Client: The target is a CSD domain-containing protein from Eukaryota, which may be one domain of a longer protein. Its sequence: MPDTGTVKWFNSQKGFGFITPDSGGEDLFVHQSAIHAEGFRSLGEGEKIEYVPVEEDGKMKATNVTGPHGNYVKGDNGGGGGGGRGGQAKPRAWPEGVEPSDGKQIGKVKWFNSEKGFGFIAPRSGEDDLFVHQSAISAPGFRSLMEEEEVEFKVIEERGKKKAIDVCGPHGEHVQGAPRNGGRHSGGY
The binder is a 64-residue minibinder. Its starting sequence, the first parent sequence: PSPRETRMEASYILTELRRMLRNGETDRYARMLRGYATRAHNQGRPLLFAILLEEIGRYYLFPQ

Modelled complex:
Amino acid sequence: MPDTGTVKWFNSQKGFGFITPDSGGEDLFVHQSAIHAEGFRSLGEGEKIEYVPVEEDGKMKATNVTGPHGNYVKGDNGGGGGGGRGGQAKPRAWPEGVEPSDGKQIGKVKWFNSEKGFGFIAPRSGEDDLFVHQSAISAPGFRSLMEEEEVEFKVIEERGKKKAIDVCGPHGEHVQGAPRNGGRHSGGY
Amino acid sequence: PSPRETRMEASYILTELRRMLRNGETDRYARMLRGYATRAHNQGRPLLFAILLEEIGRYYLFPQ
């Protein structure tokens, strides 16, 4: 028996948002993977939905999110003027079975602001996120990282501050980097 | 939130963070700063994120 609620907001570029339960109580987190959509998985602000609340790792989330009567959700009209990440390359995942270069570990880019020239990498080990500056990135041209791209890197400590350096793609290759670095404001608020 | 409300929120956050730094809680400061910035980025809060990026730049790119 699904619960009912209303979409508070949903950021289709980031793939998550919150819903307000009709029953009251606190807003519930919803990730795009939980959305029953005909096409691109998104939700429209104010849209009426059905969902199943679950607890994962001590956190309440909405799952099995549908429109009324179990139908496909309405969505945000195809991603508000072109979709969240429509037209962008997919972030490169680390290939299965490939070991990182000696002395390096694997991680996923949390975000990277190309205009400021820095961001953070989440190590696969689960250790704390690491600052990365553009100067530490192995790229064929403009040094940047794509959000969610997987990379290898070394960790150093400089003036008590841990940082990622020698940031490369698989096999020591150049990173994927952000698409069309110049002039683009993606992810940089 | 309005730009004014966002600047007030940022001021509260930065005051809290800088108190941690004054108290020698540098690891906590760095962890919280990263957390606030990542949350602002993920929530689509560009003014808040920009303010926090300035603090990140000061901490990570320059001697303290």
């Amino acid at each position: 028996m699904p619960d009912t609620g209303t979409v508070k907001w949903f950021n289709s570029q980031k793939g998550f948002g919150f819903i307000t339960p009709d029953s009251g109580g606190e807003d519930l987190f919803v990730h795009q993977s939980a959305i029953h959509a005909e096409g691109f998985r998104s939700l429209g602000e104010g849209e009426k939905i059905e969902y199943v609340p679950v607890e994962e790792d001590g956190k309440m989330k909405a799952t099995n999110v549908t429109g009324p009567h179990g139908n496909y959700v309405k969505g945000d009209n195809g991603g508000g003027g072109g979709g969240g990440r429509g037209g962008q390359a997919k972030p490169r995942a680390w290939p299965e079975g490939v070991e990182p270069s000696d002395g390096k570990q694997i991680g996923k880019v949390k975000w990277f602001n190309s205009e400021k020239g820095f961001g953070f990498i989440a190590p696969r080990s689960g250790e704390d996120d690491l600052f990365v500056h553009q100067s530490a990135i192995s790229a064929p041209g403009f040094r940047s990282l794509m959000e969610e791209e997987e990379v290898e890197f070394k960790v150093i400590e400089e003036r008590g501050k841990k940082k990622a350096i020698d940031v490369c793609g698989p096999h020591g290759e150049h990173v994927q980097g952000a698409p069309r670095n110049g002039g683009r404001h993606s992810g940089g608020y | 939130p309005s730009p004014r409300e966002t600047r007030m929120e940022a001021s509260y956050i930065l005051t809290e963070l800088r108190r941690m730094l004054r108290n020698g809680e540098t690891d906590r400061y760095a962890r919280m700063l990263r957390g606030y910035a990542t949350r602002a980025h993920n929530q689509g809060r560009p003014l808040l994120f920009a303010i926090l990026l300035e603090e990140i730049g000061r901490y990570y790119l320059f001697p303290q």

Consultant: Every statement about binding here rests on calculated structures and calculated interface quality, not on laboratory measurement.

Client: The first round is N42H, near the end of the binder's second helix. What does N42 touch beforehand?

Consultant: Nothing that can be named, because the parent sequence has no trustworthy predicted pose. The replacement is predicted to leave binding essentially unchanged, so the parent sequence stays. H42 brings no dependable pose either, so the contacts cannot say whether histidine suits this spot.

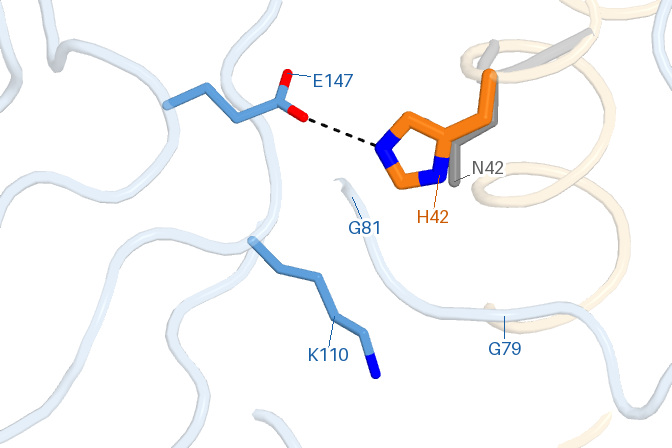
N42H, with the old side chain in gray, the new one in orange and the target's G79, G81, K110 and E147 in blue. The close-ups each come from a single predicted structure, whose polar contacts are dashed; a bond that most other predictions lack is treated as absent in the text.

Client: Next is Y59Q, in the third helix, again starting from a parent sequence whose contacts are unknown.

Consultant: This one is predicted to impair binding, and Y59 is kept. Glutamine gives up an aromatic ring, which may matter, but with no reliable pose before or after, that is only a guess.

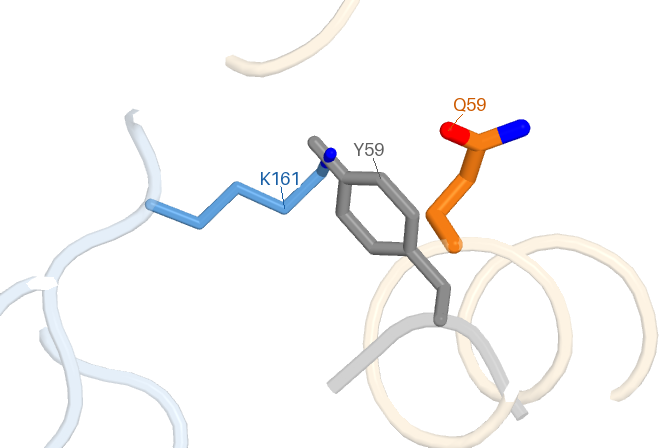
Y59Q, shown with the target's K161.

Client: The following round pairs two replacements in the second helix, M32F/Q43Y. Neither old residue has a known contact.

Consultant: Together they are predicted to improve binding, and M32F/Q43Y becomes the parent sequence. A usable pose now appears. In it, Y43 lies against the target's S12 and hydrogen-bonds to the target's D76, while F32 has no steady contact with the target. A tyrosine can offer both a ring and a hydroxyl, which may help, but the two changes were never separated.

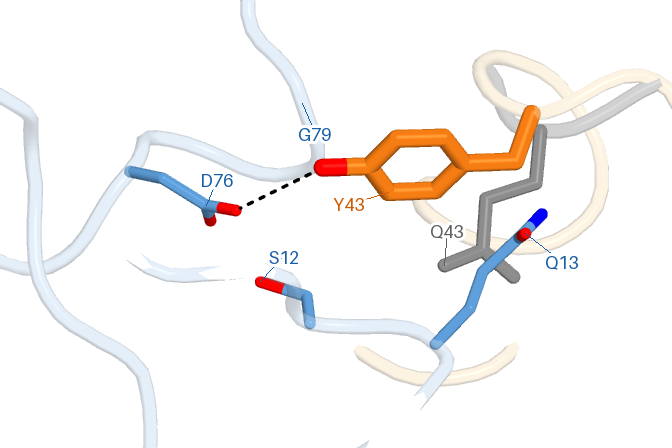
Q43Y, shown with the target's S12, Q13, D76 and G79.

Client: Now L53N, in the third helix. L53 rests against the target's W111, N113, K116 and F118. What follows from swapping a greasy side chain for a polar one?

Consultant: Affinity is expected to be enhanced, and L53N joins the parent sequence. N53 still packs against the target's W111 and F118, and it adds a hydrogen bond to the target's N113. Elsewhere, the binder's H41 picks up a contact with the target's G187. A polar amide probably suits N113 better than leucine, which cannot hydrogen-bond through its side chain.

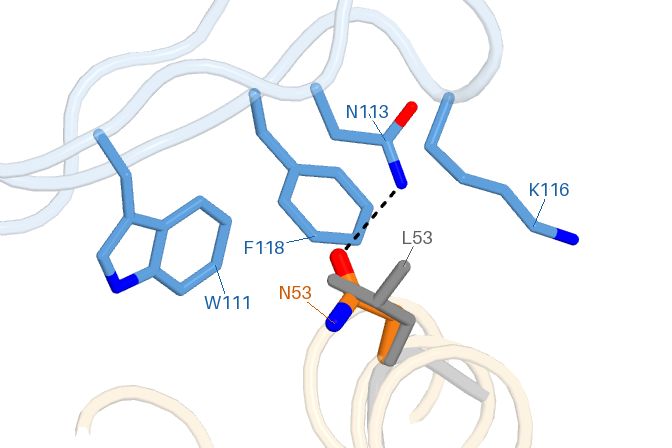
L53N, shown with the target's W111, N113, K116 and F118.

Client: Then F49L/N53L, both in the third helix. F49 packs on the target's W111 and Y189; N53 has the contacts just described.

Consultant: The pair is predicted to impair binding, so the parent sequence is unchanged. L49 loses steady contact with the target. L53 touches W111, K116 and F118 but has no hydrogen bond to N113, and H41 lets go of G187 as the pose shifts. Losing an aromatic ring and a polar link could both contribute; this round cannot divide the blame.

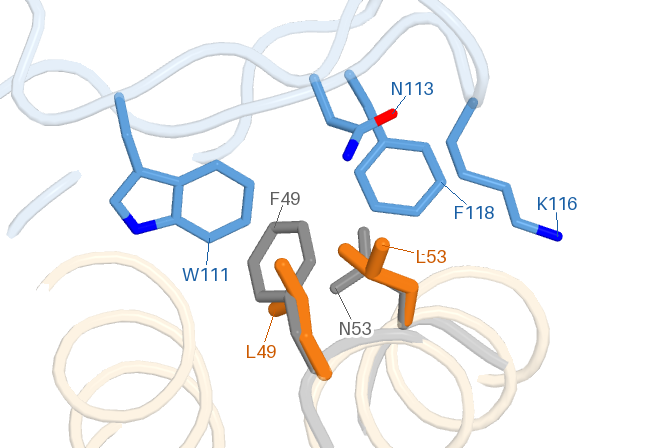
F49L and N53L, shown with the target's W111, N113, K116 and F118.

Client: The next pair is A37G/Y60V. A37, in the second helix, only grazes the target's W111. Y60, in the third, packs on the target's F120, F131 and K161, and its backbone hydrogen-bonds to K163.

Consultant: Binding is predicted to be severely impaired, and both old residues stay. No dependable pose remains, so there are no new contacts to read. Valine has no aromatic ring to set against F120 and F131, a plausible cause, though A37G may share in the loss.

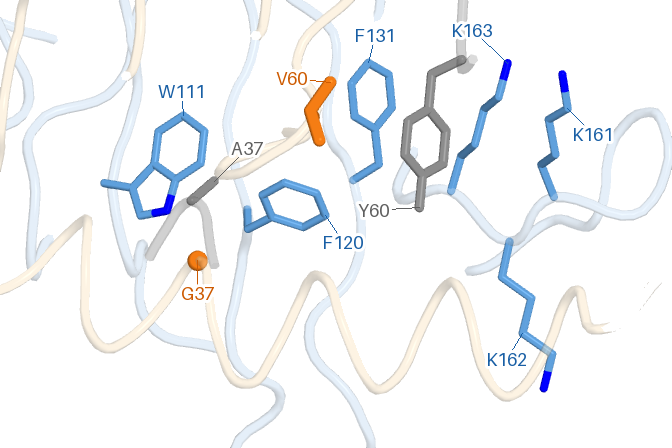
Y60V and A37G, shown with the target's W111, F120, F131, K161, K162 and K163.

Client: R34N comes alone. R34, in the second helix, packs on the target's F120 and D129 and forms a salt bridge with the target's D128.

Consultant: It is expected to reduce affinity, and R34 remains. N34 keeps F120 and hydrogen-bonds to D129, while the shifted pose brings the binder's R31 against D128 and its P63 against the target's R159. None of these new contacts is a salt bridge, so the lost charge pairing is a likely reason.

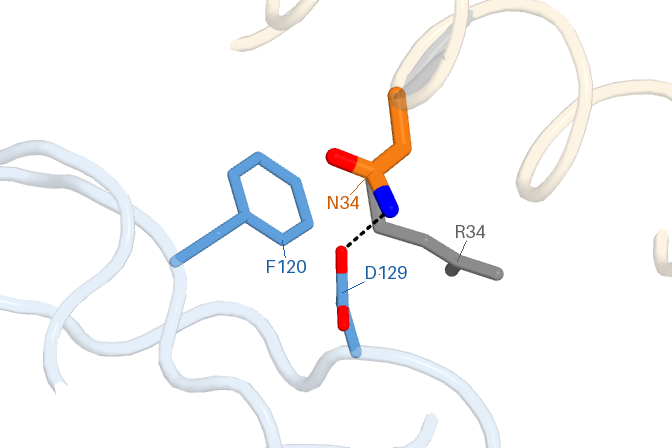
R34N, shown with the target's F120 and D129.

Client: What if the positive charge is kept? R34K/G57K is next; G57, in the third helix, hardly meets the target's F118.

Consultant: Even so, the pair is predicted to impair binding, and the parent sequence holds. K34 still packs on F120 and D129 and hydrogen-bonds to the backbone of D129, but the salt bridge with D128 is gone. K57 now packs on F118, and H41 loses G187. A positive charge alone does not seem to replace what arginine does here, although G57K may also be to blame.

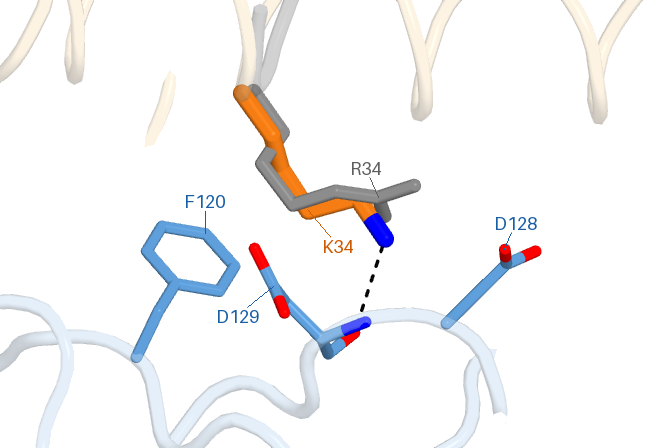
R34K, shown with the target's F120, D128 and D129.

Client: Back to position 53 with N53I by itself. N53 packs on the target's W111 and F118 and hydrogen-bonds to N113.

Consultant: Affinity is expected to fall, and N53 is retained. I53 actually packs on more of the target, namely W111, N113, K116 and F118, but it cannot form the hydrogen bond. That suggests the polar link to N113 is worth more than extra greasy contact.

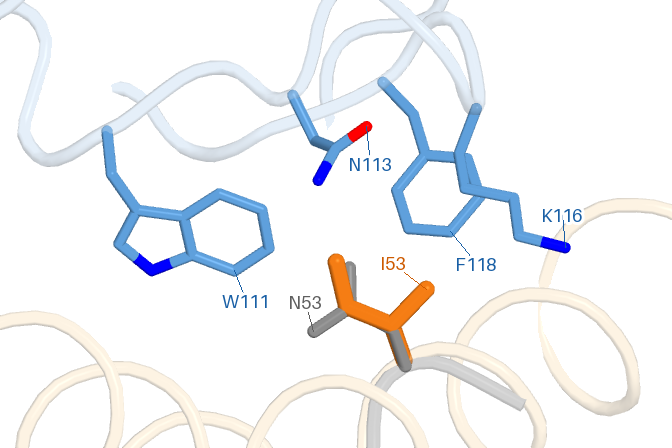
N53I, shown with the target's W111, N113, K116 and F118.

Client: The next round is H41R/N53M. H41, in the second helix, packs on the target's W111, E147, G187 and Y189. Its side chain hydrogen-bonds to E147 and to the backbone of G187, and its own backbone hydrogen-bonds to Y189.

Consultant: A severe loss of binding is predicted, and neither replacement is kept. The pose is no longer reliable. Methionine cannot supply N53's hydrogen bond, and H41 has many contacts to lose, but the pair does not show which change weighs more.

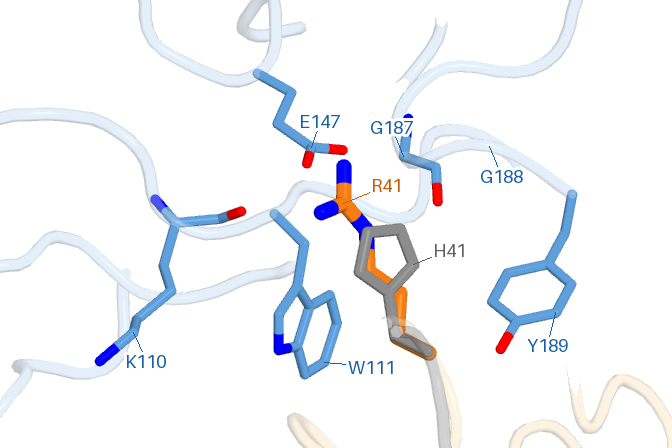
H41R, shown with the target's K110, W111, E147, G187, G188 and Y189.

Client: R45Q/Y59K follows. R45 sits in the loop before the third helix and only brushes the target's Y189. Y59 packs on the target's K161 and hydrogen-bonds to it through its backbone.

Consultant: This pair, too, is predicted to impair binding severely; the parent sequence stands. No trustworthy pose survives. Placing a lysine beside K161 sets two positive charges close together, a reasonable suspect, but R45Q cannot be cleared.

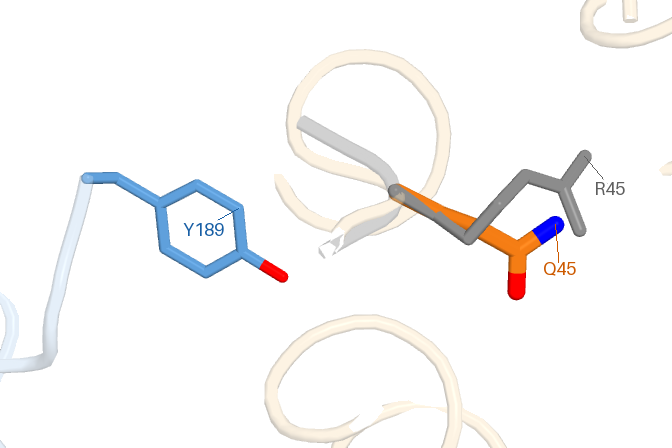
R45Q, shown with the target's Y189.

Client: And E54S/Y60Q, both in the third helix? E54 forms a salt bridge with the target's K116, and Y60 has the contacts given earlier.

Consultant: Affinity is expected to be greatly reduced, so both residues stay. The pose is lost again. Serine has no charge to pair with K116, and glutamine has no ring for F120 and F131; either loss, or both, could explain the drop.

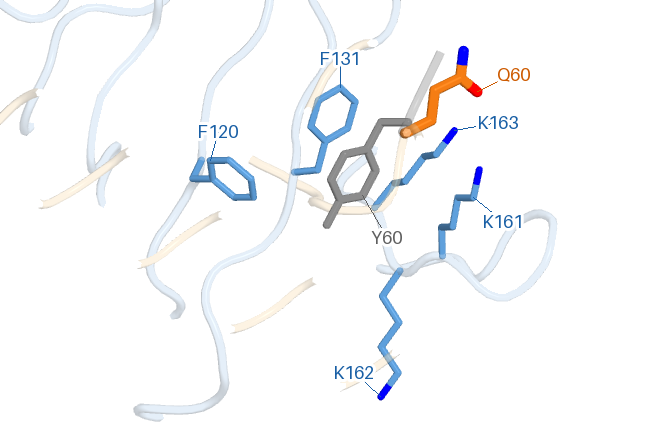
Y60Q, shown with the target's F120, F131, K161, K162 and K163.

Client: Next, A37Y/P46L. A37 lightly touches the target's W111, and P46, at the start of the third helix, packs on the target's Y189.

Consultant: The pair is predicted to impair binding badly, and it is set aside. With no dependable pose, the contacts do not explain why. Tyrosine is much larger than alanine, so crowding near W111 is possible, but P46L is an equal unknown.

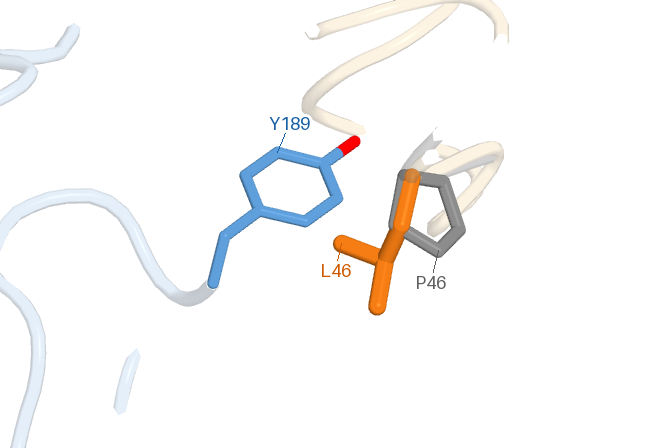
P46L, shown with the target's Y189.

Client: H41R returns, this time with leucine at position 53: H41R/N53L. The old contacts are those already described for H41 and N53.

Consultant: It is predicted to impair binding, and the parent sequence is unchanged. Here the pose holds. R41 packs on W111 and makes a salt bridge with E147, but its contacts with G187 and Y189 are gone. L53 packs on W111 and F118 without the hydrogen bond to N113. One new salt bridge apparently does not repay those combined losses.

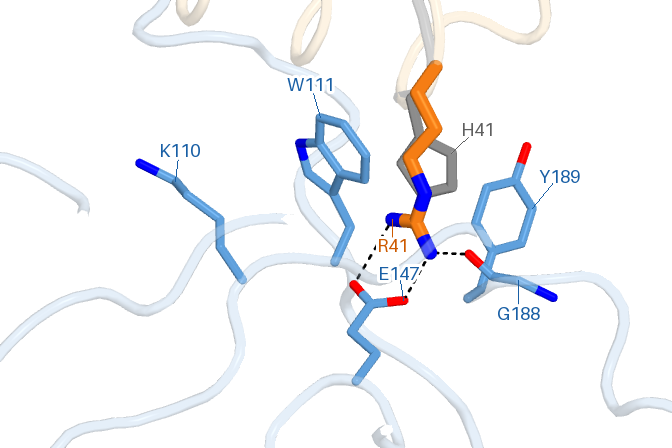
H41R, shown with the target's K110, W111, E147, G188 and Y189.

Client: Now R34A/N42H. R34 still has its salt bridge with the target's D128 and packs on F120 and D129, while N42 has no steady contact.

Consultant: Together they are predicted to improve binding, and R34A/N42H enters the parent sequence. H42 hydrogen-bonds to the target's E147 and to the backbone of K110. A34 keeps only F120, but as the pose shifts, the binder's R31 packs on D128 and forms a salt bridge with it. H41 loses G187, and Y60 loses its backbone hydrogen bond to K163. The likely reason is that R31 restores the charge pairing while H42 adds polar links, though the pair leaves the credit shared.

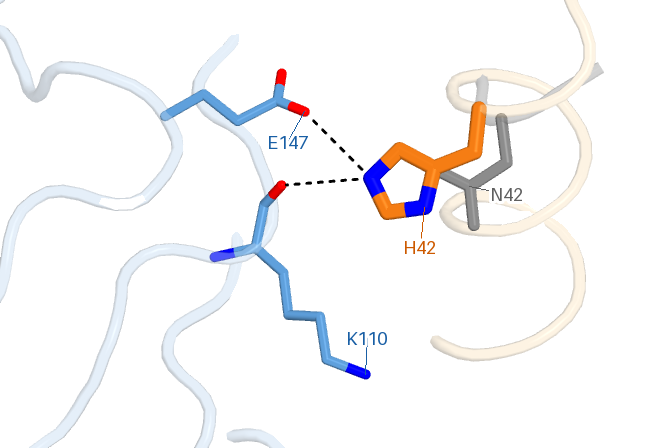
N42H, shown with the target's K110 and E147.

Client: P1T changes the first residue, in a loop with no steady contact with the target.

Consultant: It is expected to enhance affinity, and P1T is carried forward. T1 has no steady contact either. The pose shifts, but the contacts do not explain the gain.

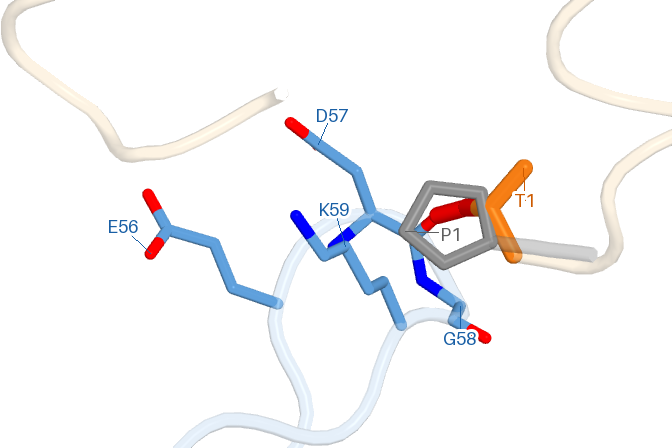
P1T, shown with the target's E56, D57, G58 and K59.

Client: Which sequence is best overall?

Consultant: The last parent sequence, carrying P1T, M32F, R34A, N42H, Q43Y and L53N. It is predicted to bind far better than the start, with a confident modelled interface. Final sequence: TSPRETRMEASYILTELRRMLRNGETDRYARFLAGYATRAHHYGRPLLFAILNEEIGRYYLFPQ

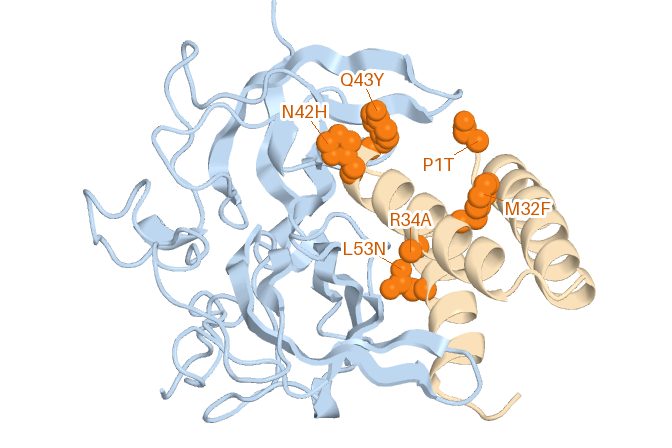
The whole final complex, with the target in pale blue, the binder in pale orange and the side chains that differ from the start as orange spheres.

Client: So what does this target want from a binder?

Consultant: The predictions favor a surface that mixes greasy and polar contacts, centred on the target's W111, F118, F120 and F131.

Position 53 gives the clearest lesson: it needs asparagine, which packs on W111 and F118 while hydrogen-bonding to N113. Isoleucine alone does worse, and the rounds with leucine or methionine agree, though other changes came with them.

Around that point, F49, I56, Y60 and L61 supply greasy or aromatic contact. Keeping Y60 aromatic looks prudent, since both rounds that replace it fail badly, each with a partner change. Y59 also merits keeping beside K161; glutamine there does worse even alone.

Charges should be matched. E54 pairs with the target's K116, and a binder arginine should reach D128. R31 does so in the final design, which may be why alanine is tolerated at position 34 when asparagine is not. Near E147, histidines at 41 and 42 offer hydrogen bonds; arginine at 41 appears only in losing pairs.

A37 is best left small, as glycine and tyrosine both appear in failing pairs, but neither was tested alone. What to avoid, then, is trading a specific polar link for more grease, removing aromatic rings, or leaving D128 without a charged partner.